Single replacements in a minibinder against a Clp R domain-containing protein

The target was a Clp R domain-containing protein from Gammaproteobacteria.

Target sequence, possibly a single domain of the protein: MFNRIRLRYRDMRTVSKLIAGADKQASLLGEEKPGAEHFVLSALNLEDGTAKRAFERLGADSGKFQAAVEKQYSEALSHIGMDPPSLDIQPEPIETTKTFQESQASGQDLMKKLFALKQQDKQHPLLGAHVLCAVADMQHGEVSRAFRVMGIKPEQLIRCAREEIHGDLT

Starting sequence of the 63-residue minibinder: MTIKELLRIFIELLSKAFPGLTPEEIYERVKSGEIDDNNIPNLSFLSILLIMEVKKLIKEEEQ

Modelled complex:
């Protein structure tokens, strides 16, 4: 009866979880603002499992994407003479400033694409696999670099992500 | 879940972006247009989406 209202609630919860998870990933890697790579990492941790399964359909290991992003930050910190932060360290929350933190440009572009995907497909819940669809046409930046290092063809990953969204409900 | 219940939830989430305002003040300012997705600099994308959804829910509630 009110499936559209429950879906609107679920989608807003998913967006909130994506943003919170991306903030945590950025903080763990010593960044103040999340970029598209941090949103992909956040999507891999969503309970729906669709982003992980999209990688699995392709025969790719989502853990290698995480390692590629982590190695990048470790190399950047070593270049400026700083040790990387421990991934086990819990970040200290600063509630009021984080409420108004802006994402990096790539993260903002991703969120605009997610909004557009939501408007085009109001009958399906927003899922982690939608994040993969949103990043697929990014020609530059850390996500495209990580995909290239892993040997992932973005169009094949998008196809696998769409199969998780629309075709495999069991 | 009802439209009223969802509206209450979204206004409470939005109140984190406006710590000097009560939920009722936020409701009235969104309804009047004083709070709008284009009027406040440096809003997070989550806050922008919440304002847009609250505007829709207010209209639906009045119908």
């Amino acid at each position: 009866m009110f499936n559209r209202i429950r879906l609107r609630y679920r989608d807003m919860r998913t967006v909130s979880k994506l943003i919170a998870g991306a903030d945590k990933q950025a903080s763990l890697l010593g960044e103040e603002k999340p970029g598209a790579e941090h949103f992909v990492l956040s999507a891999l941790n969503l309970e729906d499992g669709t982003a992980k399964r999209a990688f699995e359909r392709l025969g790719a290991d989502s853990g290698k994407f995480q390692a590629a992003v982590e190695k990048q930050y470790s190399e950047a910190l070593s270049h400026i003479g700083m040790d990387p932060p421990s991934l086990d360290i819990q970040p200290e929350p600063i509630e009021t400033t984080k409420t108004f933190q802006e994402s990096q440009a790539s993260g903002q572009d991703l969120m605009k694409k997610l909004f557009a995907l939501k408007q085009q497909d109001k009958q399906h819940p927003l899922l982690g696999a939608h994040v993969l669809c949103a990043v697929a046409d990014m020609q530059h930046g850390e996500v495209s670099r990580a995909f290239r290092v892993m040997g992932i063809k973005p169009e094949q990953l998008i196809r696998c992500a769409r199969e998780e969204i629309h075709g495999d409900l069991t | 879940m009802t439209i009223k219940e969802l509206l209450r939830i979204f206004i409470e989430l939005l109140s984190k972006a406006f710590p000097g305002l009560t939920p009722e003040e936020i409701y009235e300012r969104v309804k009047s247009g004083e709070i709008d997705d284009n009027n406040i600099p440096n809003l997070s994308f989550l806050s922008i989406l919440l304002i847009m959804e609250v505007k829709k829910l207010i209209k639906e509630e009045e119908q």

All structures and binding outcomes described here were computational predictions, and none was measured.

The first design carried E53M in helix 3 of the binder, where Glu53 had formed a salt bridge with target Arg8 and rested against target Met12. Relative to the starting sequence, which served as the initial baseline, the replacement made the predicted interaction much weaker. The variant could not be placed reliably on the target. Methionine offered similar length without the charge, so the loss of pairing with Arg8 was a likely cause.

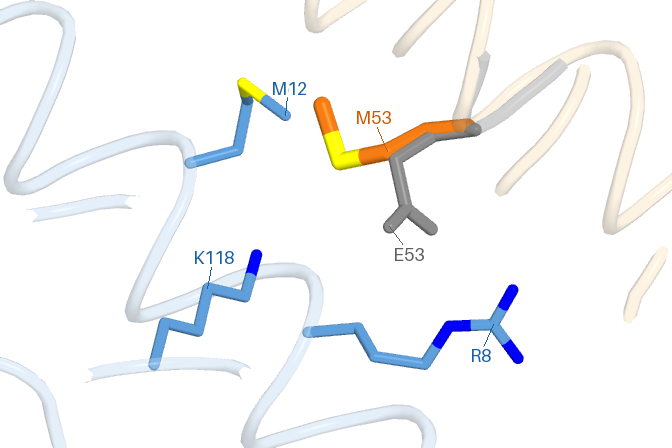
E53M laid onto the earlier design's pose, with the old side chain in gray, the new one in orange and target Arg8, Met12 and Lys118 in blue. Throughout, dashed lines are the polar contacts of just the one model drawn; the discussion ignores those that don't recur across predictions.

In helix 1, A17Y enlarged a binder alanine that had touched target Phe100. Judged against the baseline, its effect on modelled binding was neutral, and it was not kept. Tyr17 lay against target Gln101 instead, apparently exchanging one contact for another of similar value.

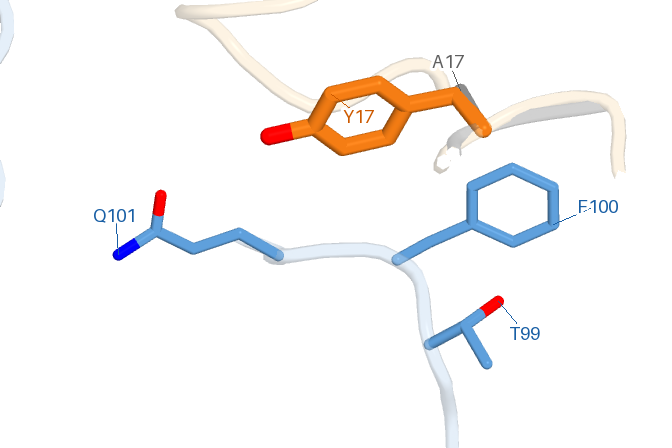
A17Y, with the old binder laid onto the new pose, beside target Thr99, Phe100 and Gln101.

The replacement F10I, also in helix 1, removed a ring that had packed against target Tyr9 and Met12. With it, the predicted association deteriorated sharply, and no dependable binding geometry emerged. The shorter, branched isoleucine probably could not cover the nonpolar surface that phenylalanine had reached.

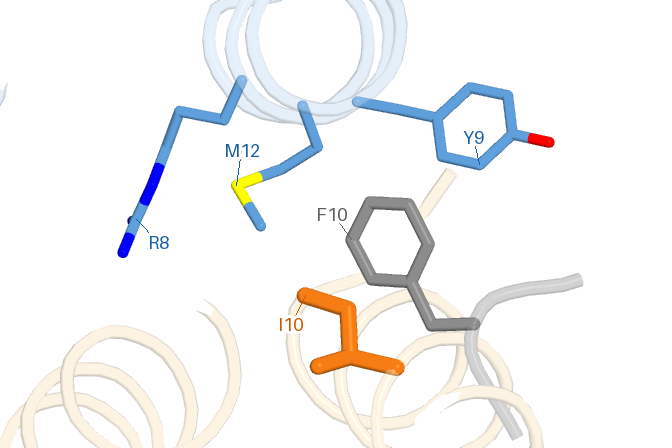
F10I with target Arg8, Tyr9 and Met12.

One helical turn earlier, binder Leu6 lay against target Ile5 and Tyr9. The replacement modelled here was L6F, and it appeared to impair binding severely. The position of the binder became uncertain. Since both side chains are hydrophobic, the difficulty was probably one of shape, with a rigid ring fitting poorly into the space that leucine had occupied.

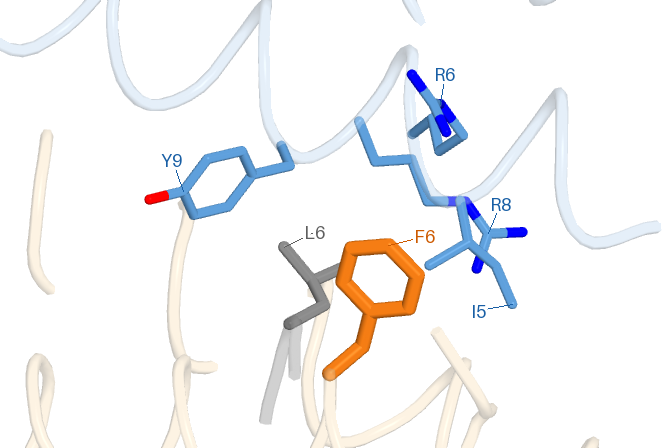
L6F with target Ile5, Arg6, Arg8 and Tyr9.

Near the end of helix 3, E60W replaced another binder glutamate that had been paired with target Arg8. Compared with the baseline, it made the computed interaction far weaker and left no trustworthy model of the complex. A bulky indole may have been hard to accommodate at this polar site, although this design alone could not separate the added bulk from the lost charge.

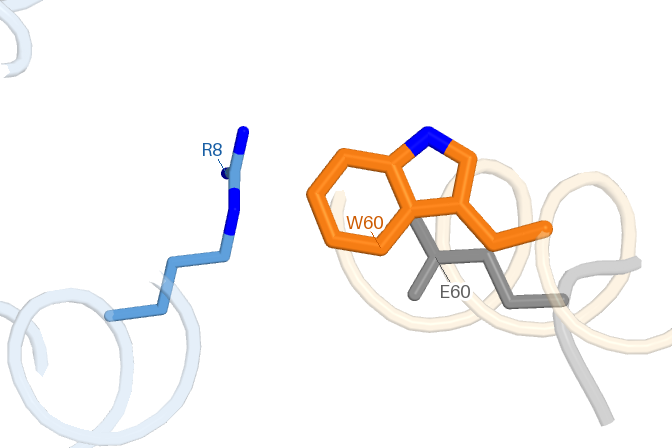
E60W beside target Arg8.

The next design, K16Q, removed the charge from a helix 1 lysine that had no persistent contact with the target. Its predicted effect on binding was neutral, and the baseline was retained. Gln16 likewise made no lasting contact, which suggested that the position contributed little to the interface.

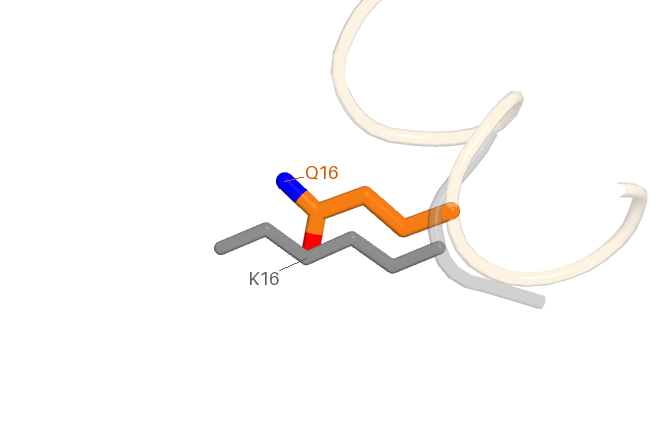
K16Q, with no target residue near enough to be drawn.

In helix 3, F45E put a carboxylate in place of a ring that had leaned on target Met111. With this replacement, the modelled association deteriorated greatly, and the binder had no well-defined placement. Stripping water from a charged group is costly, so glutamate was probably a poor match for this largely nonpolar patch.

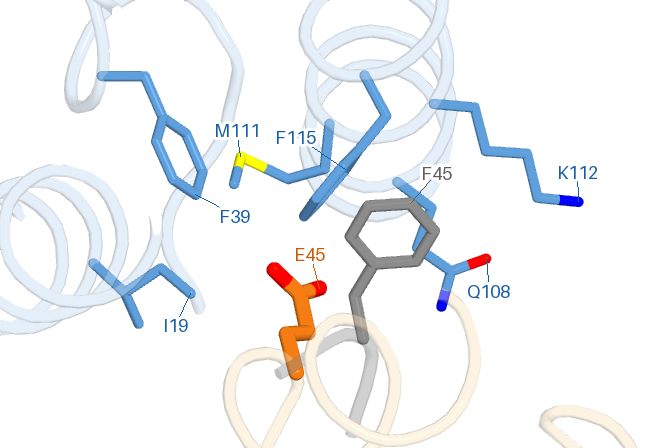
F45E among target Ile19, Phe39, Gln108, Met111, Lys112 and Phe115.

At the same position, F45Y added a hydroxyl to the ring that had touched target Met111. When modelled, it appeared to enhance binding greatly, and this design became the baseline. Tyr45 kept the Met111 contact, also packed against target Ile19, Pro34, Phe39, Gly107 and Gln108, and formed a hydrogen bond to the backbone of Pro34. Elsewhere, binder Asn38 gained a hydrogen bond to target Lys112, and binder Ile48 and Met52 settled against that lysine. Tyrosine probably suited the site because its ring preserved hydrophobic packing while its hydroxyl found a backbone partner that held it in place.

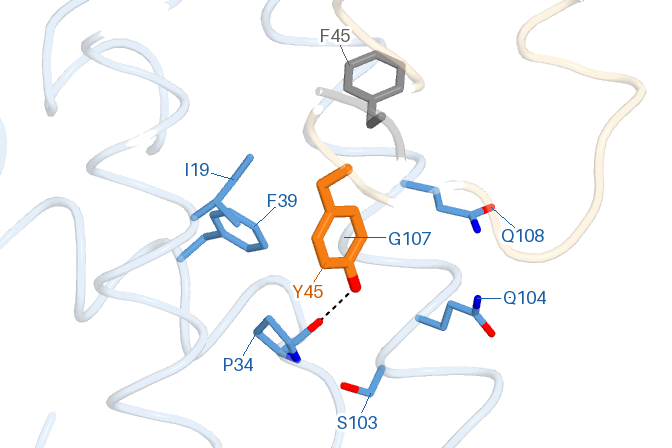
F45Y among target Ile19, Pro34, Phe39, Ser103, Gln104, Gly107 and Gln108.

On the Tyr45 baseline, L57K changed a helix 3 leucine that had lain against target Arg8. The replacement made the predicted interaction much weaker, and the complex could not be modelled with confidence. Leucine can pack along the hydrocarbon portion of an arginine, whereas lysine probably offered a poorer surface and brought a repelling charge.

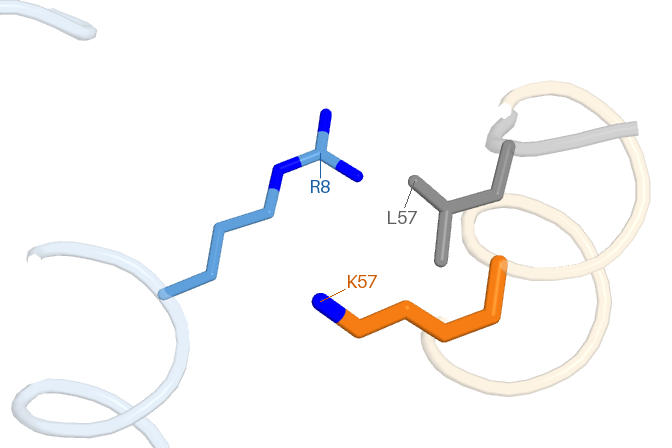
L57K beside target Arg8.

The replacement L49W lay further back along helix 3, where binder Leu49 had contacted target Met12, Val15, Met111 and Phe115. Judged against the baseline, its effect on computed binding was a large improvement, and it was carried forward with F45Y. Trp49 packed against target Val15, Leu114, Phe115 and Leu126, suggesting that the indole filled a hydrophobic recess more completely than leucine had. Neighbouring contacts shifted as well. Binder Leu13 reached target Met12 and binder Lys56 reached target Phe115, while binder Leu50 and Glu53 drew away from Met12 and binder Ile48 from target Lys112.

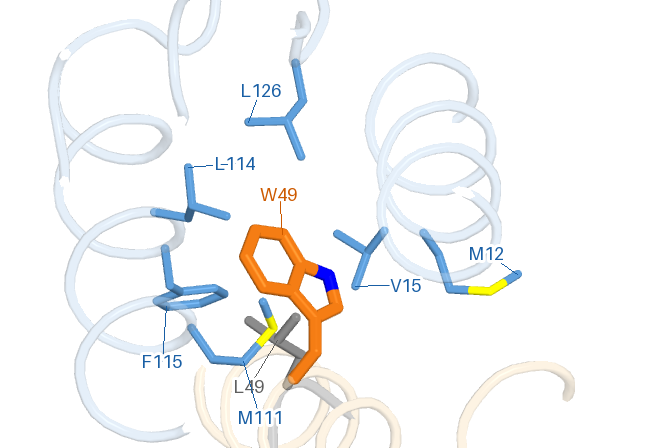
L49W among target Met12, Val15, Met111, Leu114, Phe115 and Leu126.

With Trp49 in place, L57K was examined again, binder Leu57 having remained against target Arg8. The predicted association deteriorated markedly. This time the binder could be positioned, and Lys57 only grazed Arg8, consistent with lost packing and repulsion between like charges. The preference for leucine thus held in both backgrounds.

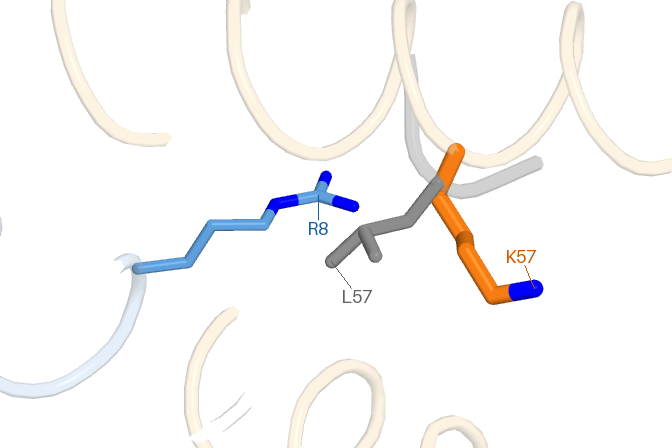
L57K in the Trp49 background, beside target Arg8.

The replacement E60R reversed the charge of binder Glu60, which still formed its salt bridge with target Arg8. In the model it appeared to leave binding essentially unaffected, and it was not adopted. Arg60 sat close to the similarly charged Arg8, while another such pairing, between binder Lys56 and target Lys122, disappeared. The salt bridge therefore seemed dispensable, at least on this baseline, which pointed to tryptophan itself as the likelier problem in E60W.

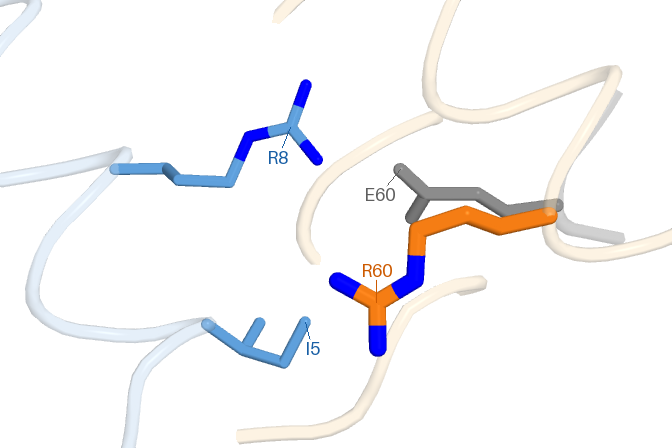
E60R with target Ile5 and Arg8.

In helix 3, L46G removed a side chain that had rested on target Met12 and Ile19. Relative to the baseline, it made the predicted interaction neither stronger nor weaker, and leucine was retained. Gly46 scarcely reached either residue. Binder Trp49 and Leu50 took up contact with Met12 as binder Leu13 lost it, and binder Lys56 was no longer near target Lys122. These adjustments may have offset the missing side chain.

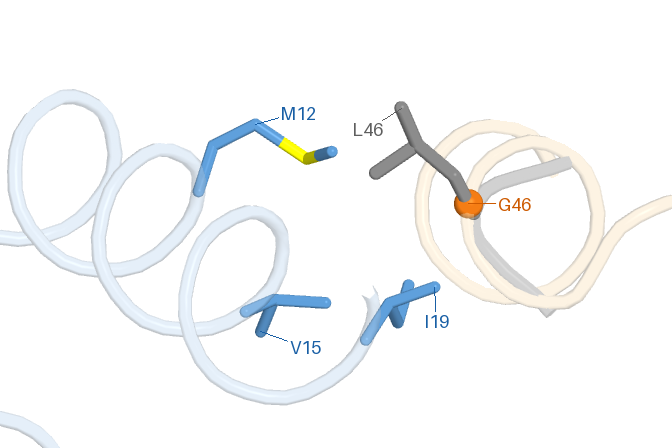
L46G with target Met12, Val15 and Ile19.

In a binder loop, D37Y replaced an aspartate that had only brushed target Lys112. Its effect on modelled binding was a large reduction. Tyr37 packed against Lys112 and binder Trp49 gained target Met111, but contacts were lost between binder Leu6, Ile9 and Lys56 and target Arg8, Tyr9 and Phe115, respectively. The ring may have shifted the binder at the expense of both contacting helices, and removing a negative charge near the lysine may have added to the cost.

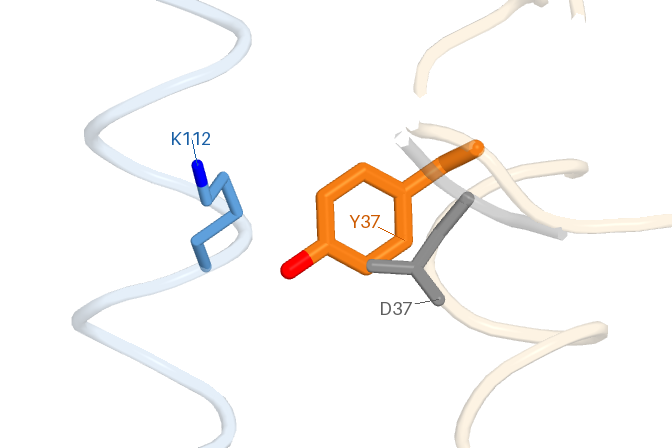
D37Y beside target Lys112.

The L46I design returned to the binder leucine that lay on target Met12 and Ile19. With this replacement, the computed association seemed to hold, and the baseline did not change. Ile46 kept those contacts and added target Thr99 and Phe100, while binder Leu6 lost touch with target Arg8. Together with the glycine result, this suggested a tolerant position where extra contact brought little benefit.

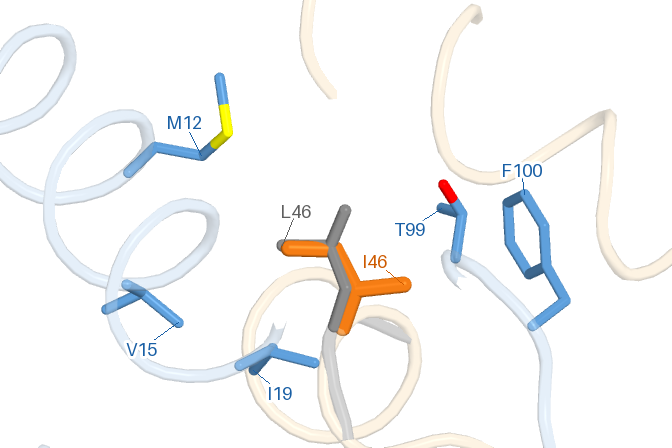
L46I with target Met12, Val15, Ile19, Thr99 and Phe100.

Binder Leu50, in helix 3, made only glancing contact with target Met12. The replacement modelled in this case was L50E, and it appeared to impair binding. Glu50 found no stable partner on the target, although binder Tyr45 gained contact with target Lys33 and a hydrogen bond to the backbone of target Ser103. The contacts did not explain the decline, though a charge beside the hydrophobic patch may have been unfavorable.

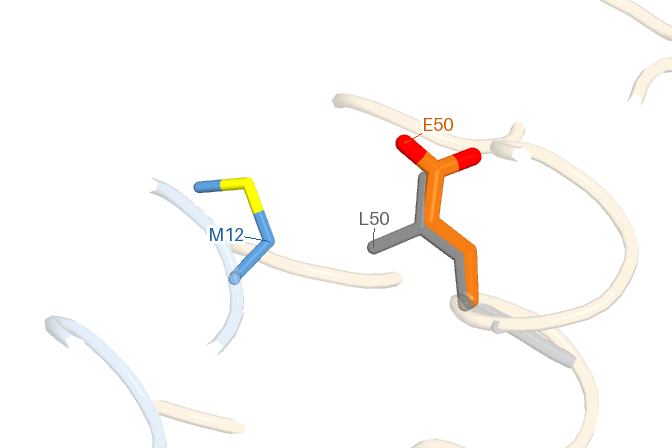
L50E beside target Met12.

The replacement E53Q substituted an amide for the carboxylate of binder Glu53, which on this baseline paired with target Arg8 and touched target Phe115. It made the predicted interaction weaker. Gln53 stayed against Phe115, but the salt bridge was gone. Because glutamine nearly matches glutamate in shape, this result supported the inference from E53M that the negative charge mattered here.

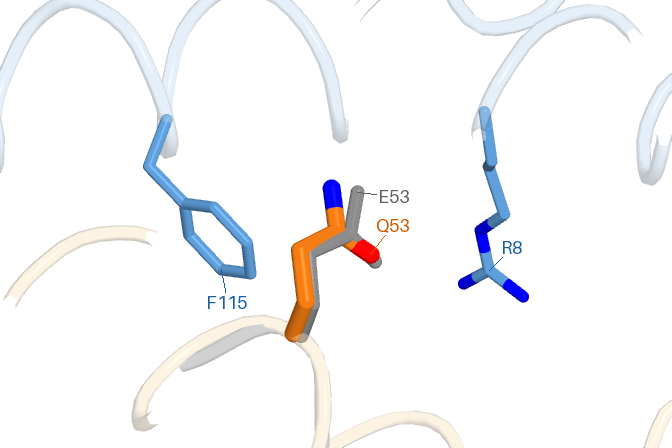
E53Q with target Arg8 and Phe115.

Near the start of helix 1, I3R placed a long, charged side chain where isoleucine had touched target Ile5. Judged against the baseline, its effect on predicted binding was an improvement, and it was kept. Arg3 still lay against Ile5, presumably through its hydrocarbon stem, but brought a positive charge close to target Arg8. Binder Tyr45 gained contact with target Lys33 and a hydrogen bond to the backbone of target Ser103. The same gains had accompanied the unfavorable L50E, however, so the contacts offered no clear explanation.

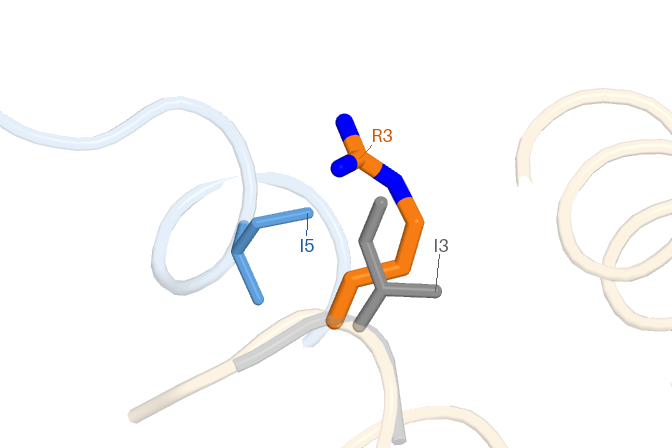
I3R beside target Ile5.

The best design overall combined I3R, F45Y and L49W. It was predicted to bind far better than the starting sequence, and its interface was modelled with confidence.

Its sequence was: MTRKELLRIFIELLSKAFPGLTPEEIYERVKSGEIDDNNIPNLSYLSIWLIMEVKKLIKEEEQ

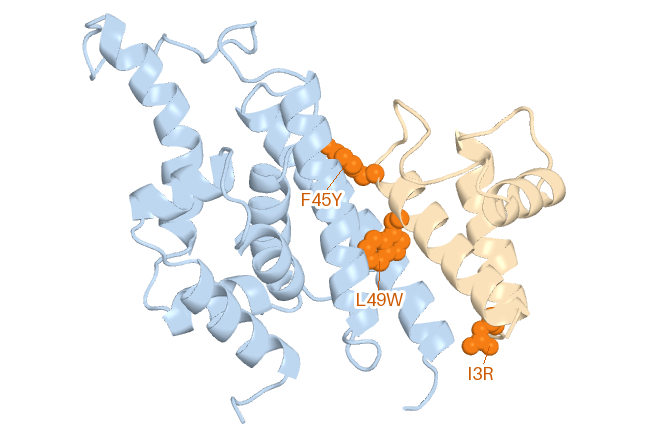
The whole final complex, with the target in pale blue, the binder in pale orange and the side chains that differ from the start as orange spheres.

Taken together, the predictions favored a binder anchored by large aromatic side chains on helix 3. Position 45 was best served by tyrosine, with its ring among target Ile19, Phe39 and Met111 and its hydroxyl able to reach the target backbone. Position 49 favored tryptophan against target Val15, Leu114 and Phe115. Further along that helix, target Arg8 was best met by a negative charge at binder position 53 and a nonpolar leucine at position 57. On helix 1, the models favored keeping Leu6 and Phe10 against the surface formed by target Ile5, Tyr9 and Met12, and preferred arginine to isoleucine at position 3 for reasons that remained unclear.

Binder positions 16, 17 and 46 tolerated the replacements examined, and position 60 accepted either charge. The predictions argued against acidic residues at binder positions 45 and 50, lysine at 57, an uncharged residue at 53, a smaller branched side chain at 10, and bulky aromatic rings at 6, 37 and 60. Added bulk was favored only where the target appeared to offer a matching recess.